Side-chain substitutions in a nanobody against thioredoxin

The target was thioredoxin from Alkalihalobacillus: MSKIQEIQTLKQWEEIYMKSAERKAIILKYNEHCVICQRAYSEFEKFFSQYDKENVDVYIIDVVRSKPVSKQVANDLEVTHQSPQLIIMKDFDSVWCDNHQSIELKNIQAGSRKIS

The starting nanobody, numbered sequentially along its chain, was: QVQLQESGGGLVQAGGSLRLSCAASGSTSNIIDMGWYRQAPGKEREFVATIISDGRLYYADSVKGRFTISRDNAKNTVYLQMNSLKPEDTAVYYCAVKVRIGYSVFDKYKYWGQGTQVTVSS

Modelled complex:
């Protein structure tokens, strides 16, 4: 089973962002105390349990505890911050973004096909 | 549209050095990143190095410490200084440039050069 990695520091984010030149990433921004975020996380875990692409990394960001990271992601990818928010990154760009209740298994699967 | 002209390839002995250049022309007012890729015979094209518009750099592990990417913003030209060359570095090297043409996050386009051959003899 692949593991979901948490991005907690700006240094971690910079490494991930610059590595996007050769690796893709799926990133969930969430707040664990929010009901909509808890549902989004559950849908994200369902997707992740079925996902088997080796060149794609999977991350989460706690938007409260790691607020500076959440802000930097929005700036670098030019995606207005939302919570929860799912972002798929390729080659320094956001190529897919779902927010709030739109974060569900079938939509994540559709977005993941943008990086196949 | 963007046009890319690579130069600087050639034949060199192992341990030697080469410097590649790639000049971008056309719709180049908003360059997001410039980089180098390579393709050896029978292999997929692989990433070598990139520099993004704010100056941050990234290198593939196989070239780190031996290759240096740099850019001349005034000339819209990216360079790859290749030192300590190995036969495994033999490939066609491609310049790639990503530009924004428009205002949307989706108005980003990647252009490729024709490639320049680098051959490292043992």
């Amino acid at each position: 089973m692949s593991k979901i990695q948490e991005i907690q520091t700006l240094k971690q984010w910079e490494e991930i962002y610059m590595k996007s030149a050769e690796r893709k990433a799926i990133i969930l921004k969430y707040n664990e105390h929010c009901v909509i975020c808890q549902r989004a996380y559950s849908e994200f875990e369902k997707f992740f349990s079925q996902y088997d692409k080796e060149n794609v990394d999977v991350y989460i960001i706690d938007v409260v505890r790691s607020k500076p990271v959440s802000k930097q992601v929005a700036n670098d990818l030019e995606v207005t911050h939302q919570s929860p928010q799912l972002i798929i990154m390729k080659d320094f760009d956001s190529v897919w973004c779902d927010n709030h209740q739109s974060i569900e298994l079938k939509n994540i699967q559709a977005g993941s096909r943008k990086i196949s | 549209q963007v046009q890319l002209q690579e130069s600087g390839g050639g034949l060199v002995q192992a341990g030697g050095s080469l410097r590649l250049s790639c000049a971008a022309s056309g719709s180049t007012s908003n360059i997001i990143d410039m980089g180098w890729y390579r393709q050896a015979p029978g292999k997929e094209r692989e990433f070598v190095a990139t520099i993004i518009s704010d100056g941050r750099l990234y290198y593939a592990d196989s070239v780190k410490g031996r290759f240096t990417i740099s850019r001349d913003n005034a000339k819209n030209t990216v360079y790859l200084q290749m030192n300590s060359l190995k036969p495994e570095d033999t490939a066609v090297y491609y310049c790639a440039v990503k530009v924004r043409i428009g205002y949307s996050v989706f108005d980003k386009y990647k252009y490729w050069g024709q490639g320049t051959q680098v051959t490292v003899s043992s």

All structures and changes in binding described here came from computation, not experiment.

1. Y58P, in the binder's CDR2, was computed to be favorable. Tyr58 had lain against target Met18, Lys19, Ala21 and Glu22, hydrogen-bonding to Glu22, whereas the compact proline ring rested on Met18 and Phe92. Elsewhere, binder Tyr37 gained a hydrogen bond to target Asp91, Arg56 formed a salt bridge to target Glu14, and Ile52 moved from target Met18 to Tyr17. The smaller residue may have let the binder settle more closely. This candidate became the running best.

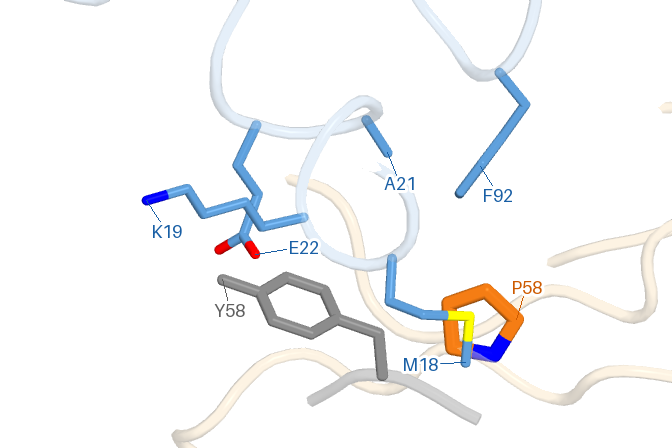
Y58P with target Met18, Lys19, Ala21, Glu22 and Phe92, showing the old side chain in gray, the new in orange and the target residues in blue. The close-ups each come from a single predicted structure, whose polar contacts are dashed; only those that persist from model to model count as bonds in the text.

2. P58Y+S104D+V105I was computed to be strongly unfavorable. The restored Tyr58 spread across target Glu14, Tyr17, Met18 and Phe92, while binder Arg56 lost its Glu14 salt bridge and both Arg56 and Ile52 left Tyr17. In CDR3, Ile105 only grazed target Glu78, which valine had rested against, and position 104 made no lasting contact as serine or aspartate. Tyrosine may have crowded its neighbors, but its share of the loss was not isolated.

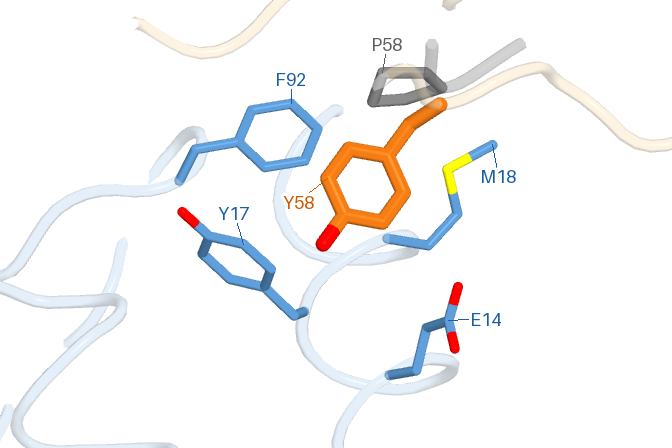
P58Y with target Glu14, Tyr17, Met18 and Phe92.

3. V105P, in CDR3, was computed to be essentially neutral. Proline lay against target Glu78 just as valine had, suggesting that either small nonpolar residue could fill this place. The running best was unchanged.

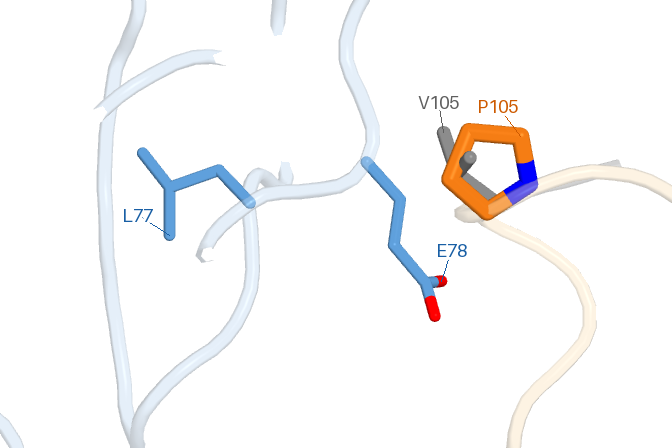
V105P with target Leu77 and Glu78.

4. For T50P+D54M+F106I, the computed effect was strongly unfavorable, and the binder could not be placed reliably. In CDR2, Thr50 had touched target Phe92, and Asp54 had sat near the like-charged target Asp76. In CDR3, Phe106 had covered the target strand at Ser94, Val95 and Trp96. A backbone distorted by proline or the loss of the aromatic ring could have outweighed any relief of repulsion.

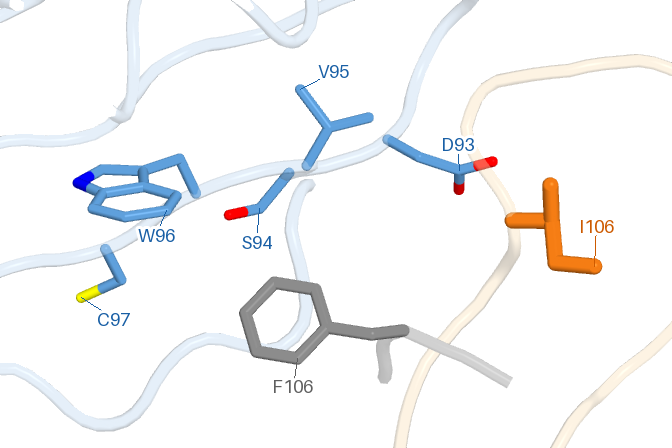
F106I, laid onto the earlier pose, with target Asp93 through Cys97.

5. L57P, in CDR2, was computed to be highly unfavorable and left the binding geometry uncertain. Leu57 had only brushed target Met18, so lost contact explained little. Proline, which restricts the backbone and lacks an amide hydrogen, may have deformed the segment carrying binder Arg56 and Pro58.

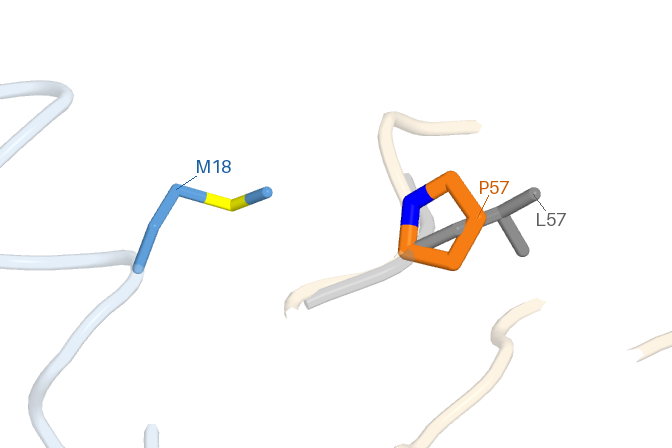
L57P, laid onto the earlier pose, with target Met18.

6. F106Q was computed to be unfavorable. The binder's phenylalanine had lain over target Ser94, Val95 and Trp96, but glutamine kept no persistent contact. A flexible polar side chain was probably a poor replacement for a flat hydrophobic ring on this strand.

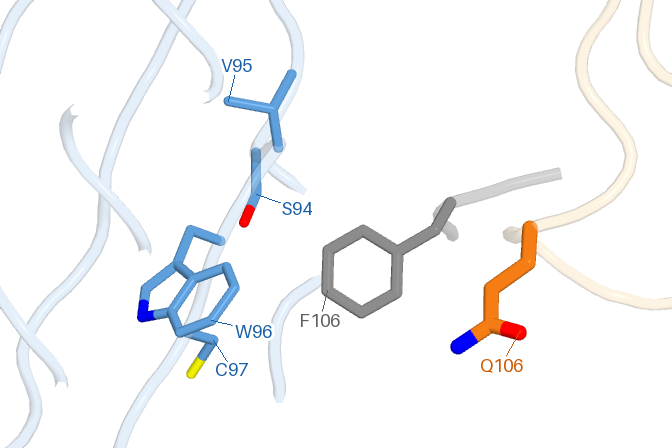
F106Q with target Ser94, Val95, Trp96 and Cys97.

7. With R100L, in CDR3, the computed change was sharply unfavorable, and no dependable model of the complex emerged. Arg100 had formed a salt bridge with target Glu78. Leucine could offer that carboxylate neither charge nor hydrogen bonds, which likely accounted for the loss.

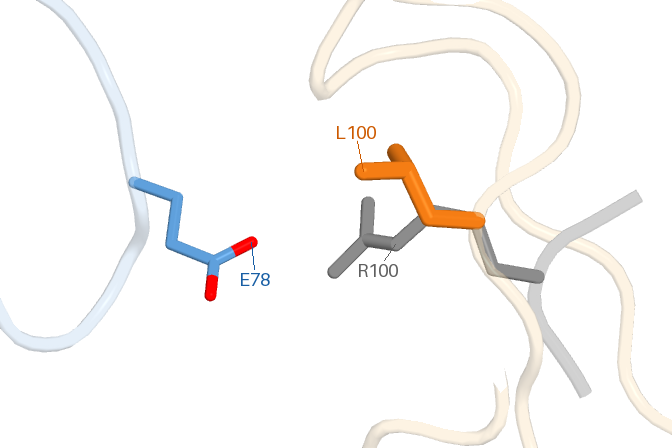
R100L with target Glu78.

8. K108F, also in CDR3, was computed to be strongly unfavorable, with the binder's position unresolved. Lys108 had bridged target Glu78 and Asp93 while lying against the latter. Phenylalanine brought a bulky, uncharged ring to this acidic site, so either size or lost charge could have been responsible.

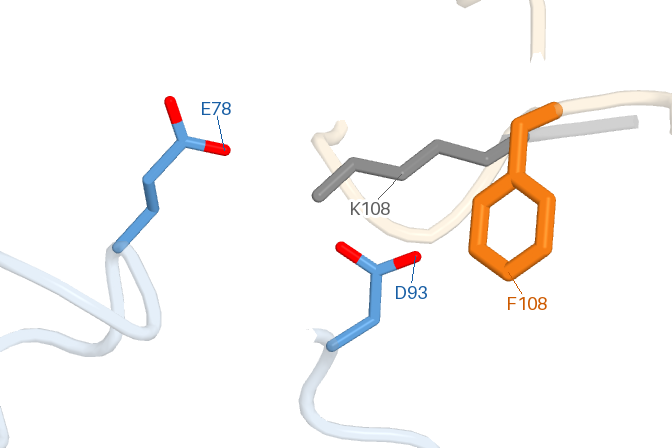
K108F, laid onto the earlier pose, with target Glu78 and Asp93.

9. K108S was likewise computed to be strongly unfavorable and gave no trustworthy placement. Serine was small and polar, but could not replace the lysine's salt bridges to target Glu78 and Asp93. Since large and small replacements both fared badly, the missing positive charge was the likelier common cause.

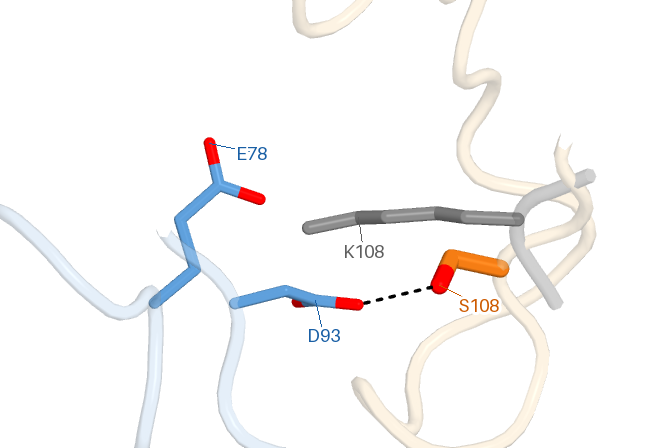
K108S with target Glu78 and Asp93.

10. L57I+I101T+V105P was computed to be favorable. Binder Pro105 kept the valine's contact with target Glu78 and also reached Val79. Ile57 skimmed target Met18 as leucine had, and CDR3 position 101 made no sustained contact as isoleucine or threonine. Because V105P alone had been neutral, the added contact did not settle the source of the gain. All three substitutions passed into the new running best.

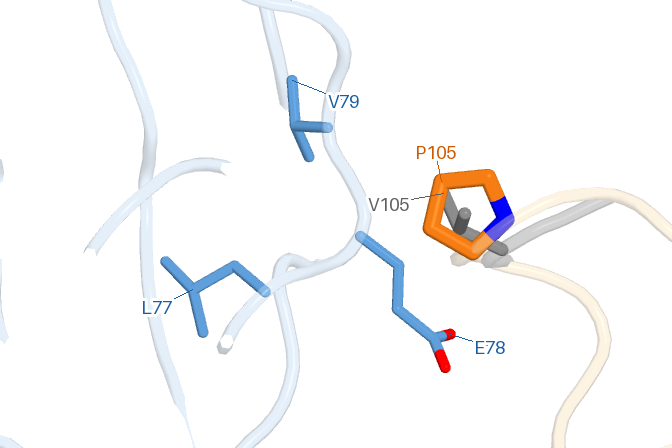
V105P with target Leu77, Glu78 and Val79.

11. The computed outcome of R56N+R100P+K108L was severely unfavorable, with no reliable binding arrangement. Binder Arg56 had paired with target Glu14 and Asp76 and leaned on Tyr17 and Met18. Arg100 had paired with target Glu78, and Lys108 with Glu78 and Asp93. Removing all these positive charges from an acidic surface plausibly explained the result, though their separate shares were unknown.

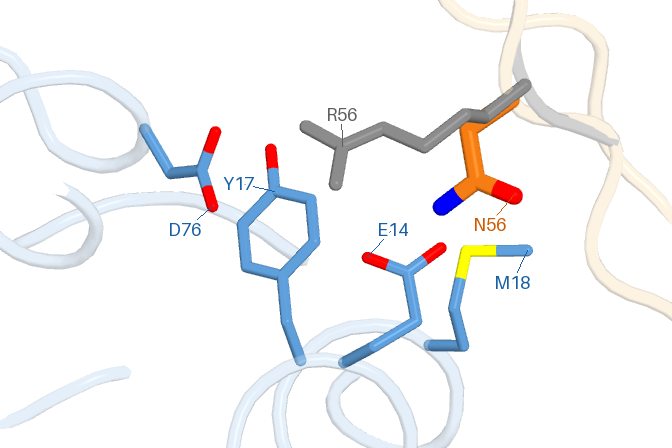
R56N, laid onto the earlier pose, with target Glu14, Tyr17, Met18 and Asp76.

12. K110R, in CDR3, made little computed difference. Arginine preserved the lysine's salt bridge to target Asp91, so either basic residue appeared to serve. Among smaller shifts, binder Lys98 lost its own salt bridge to Asp91, and framework Phe47 gained contact with target Phe92. The running best retained Lys110.

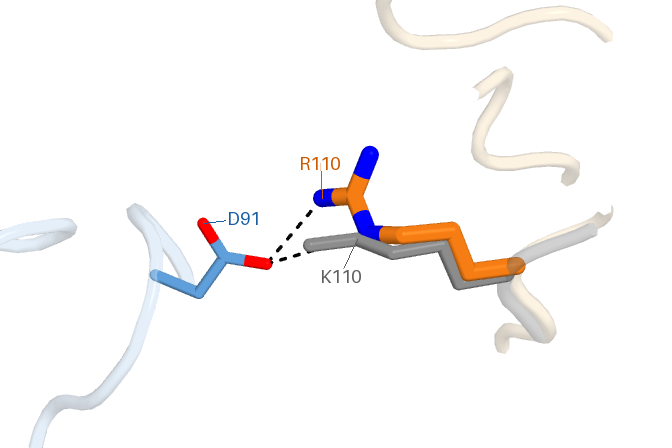
K110R with target Asp91.

13. I57L, which restored the original CDR2 residue, was computed to be about neutral. Both isomers made only glancing contact with target Met18. This suggested that L57I had contributed little to candidate 10, leaving I101T or a combined effect as possible explanations. Ile57 stayed.

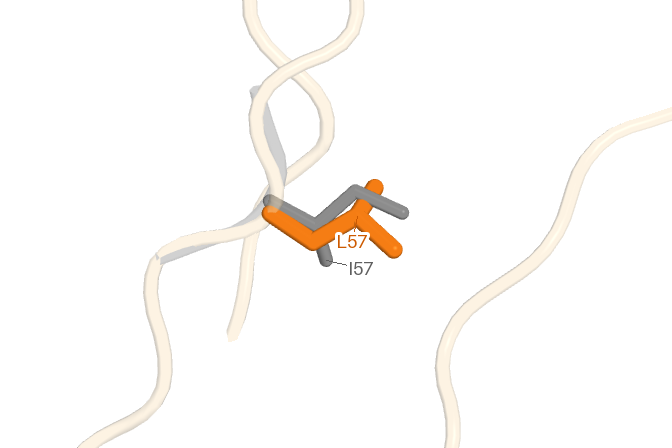
I57L, with no target residue near enough to be drawn.

14. R56Y+P58M+F106Q was computed to be strongly unfavorable, and its orientation on the target remained in doubt. It removed the charge that binder Arg56 presented to target Glu14 and Asp76, the proline seated on target Met18 and Phe92, and the ring covering target Ser94 to Trp96. F106Q had been unfavorable alone, and the CDR2 substitutions probably deepened the loss.

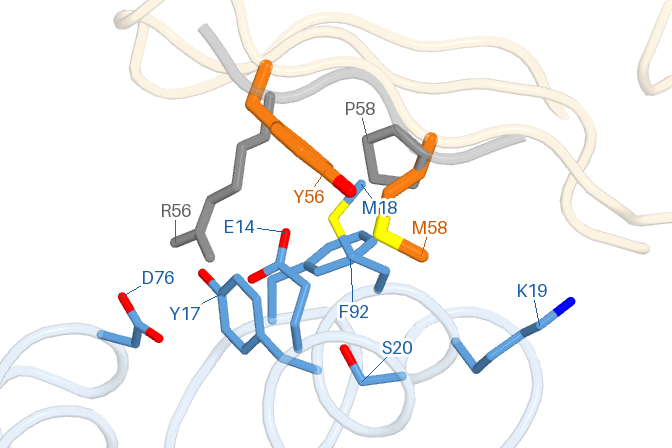
R56Y+P58M, laid onto the earlier pose, with target residues including Glu14, Tyr17, Met18, Asp76 and Phe92.

15. For R56F, the computed effect was heavily unfavorable, and the complex could not be modelled with confidence. An aromatic ring might have matched the arginine's contact with target Tyr17 and Met18, but not its salt bridges to Glu14 and Asp76. Together with the asparagine and tyrosine candidates, this pointed to a need for positive charge at binder position 56.

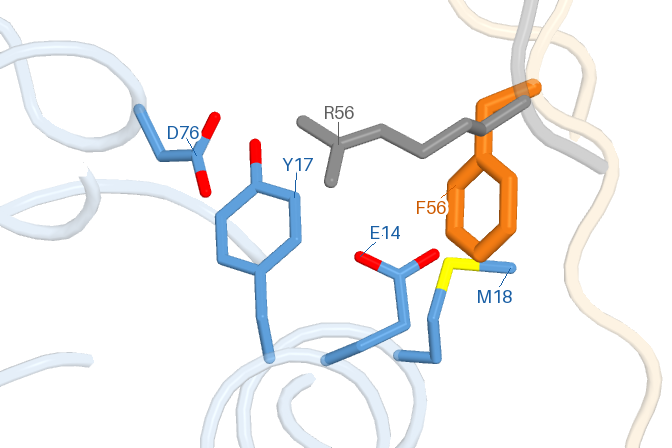
R56F, laid onto the earlier pose, with target Glu14, Tyr17, Met18 and Asp76.

16. S53K, in CDR2, was computed to be favorable. Ser53 had made no regular contact. Lysine hydrogen-bonded to target Tyr17 and the backbone of Asp76, lay along Glu78, and formed a salt bridge with Asp93. Its length and charge apparently let it reach polar groups that serine could not, outweighing a new like-charge approach between binder Asp33 and target Asp93. This candidate became the running best.

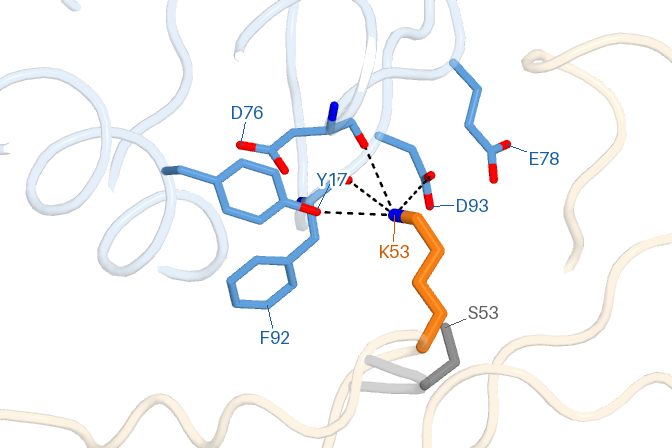
S53K with target Tyr17, Asp76, Glu78, Phe92 and Asp93.

The best design overall carried S53K+L57I+Y58P+I101T+V105P. Its computed binding was far more favorable than that of the starting nanobody, and its interface was predicted with confidence.

Its sequence was: QVQLQESGGGLVQAGGSLRLSCAASGSTSNIIDMGWYRQAPGKEREFVATIIKDGRIPYADSVKGRFTISRDNAKNTVYLQMNSLKPEDTAVYYCAVKVRTGYSPFDKYKYWGQGTQVTVSS

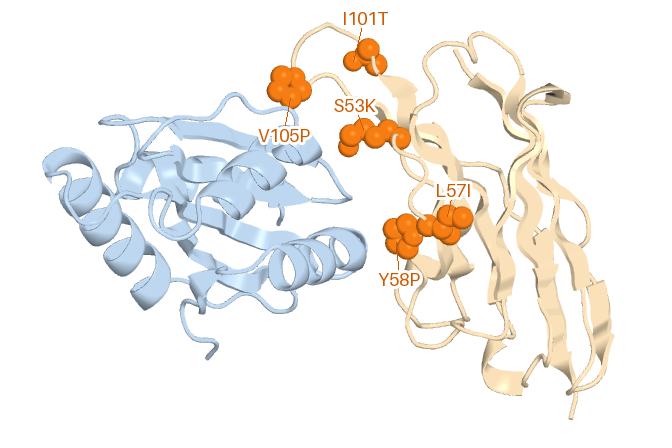
The final complex, with the target in pale blue, the binder in pale orange and the side chains that differ from the start as orange spheres.

Above all, the predictions favored long, positively charged binder side chains facing the target's acidic groups: Arg56 at Glu14 and Asp76, Arg100 at Glu78, Lys108 at Glu78 and Asp93, and Lys53 at Asp93. Target Asp91 was met by binder Lys98, which was never varied, and by position 110, where lysine and arginine served about equally.

Around these charges, the predictions favored a compact proline at binder position 58 against target Met18 and Phe92, and phenylalanine at 106 over the target strand from Ser94 to Cys97. Position 105 accepted valine or proline, and position 57 leucine or isoleucine. The substitutions to avoid, by the same predictions, were uncharged residues at 56, 100 or 108, proline at 57, glutamine at 106 and a return to tyrosine at 58.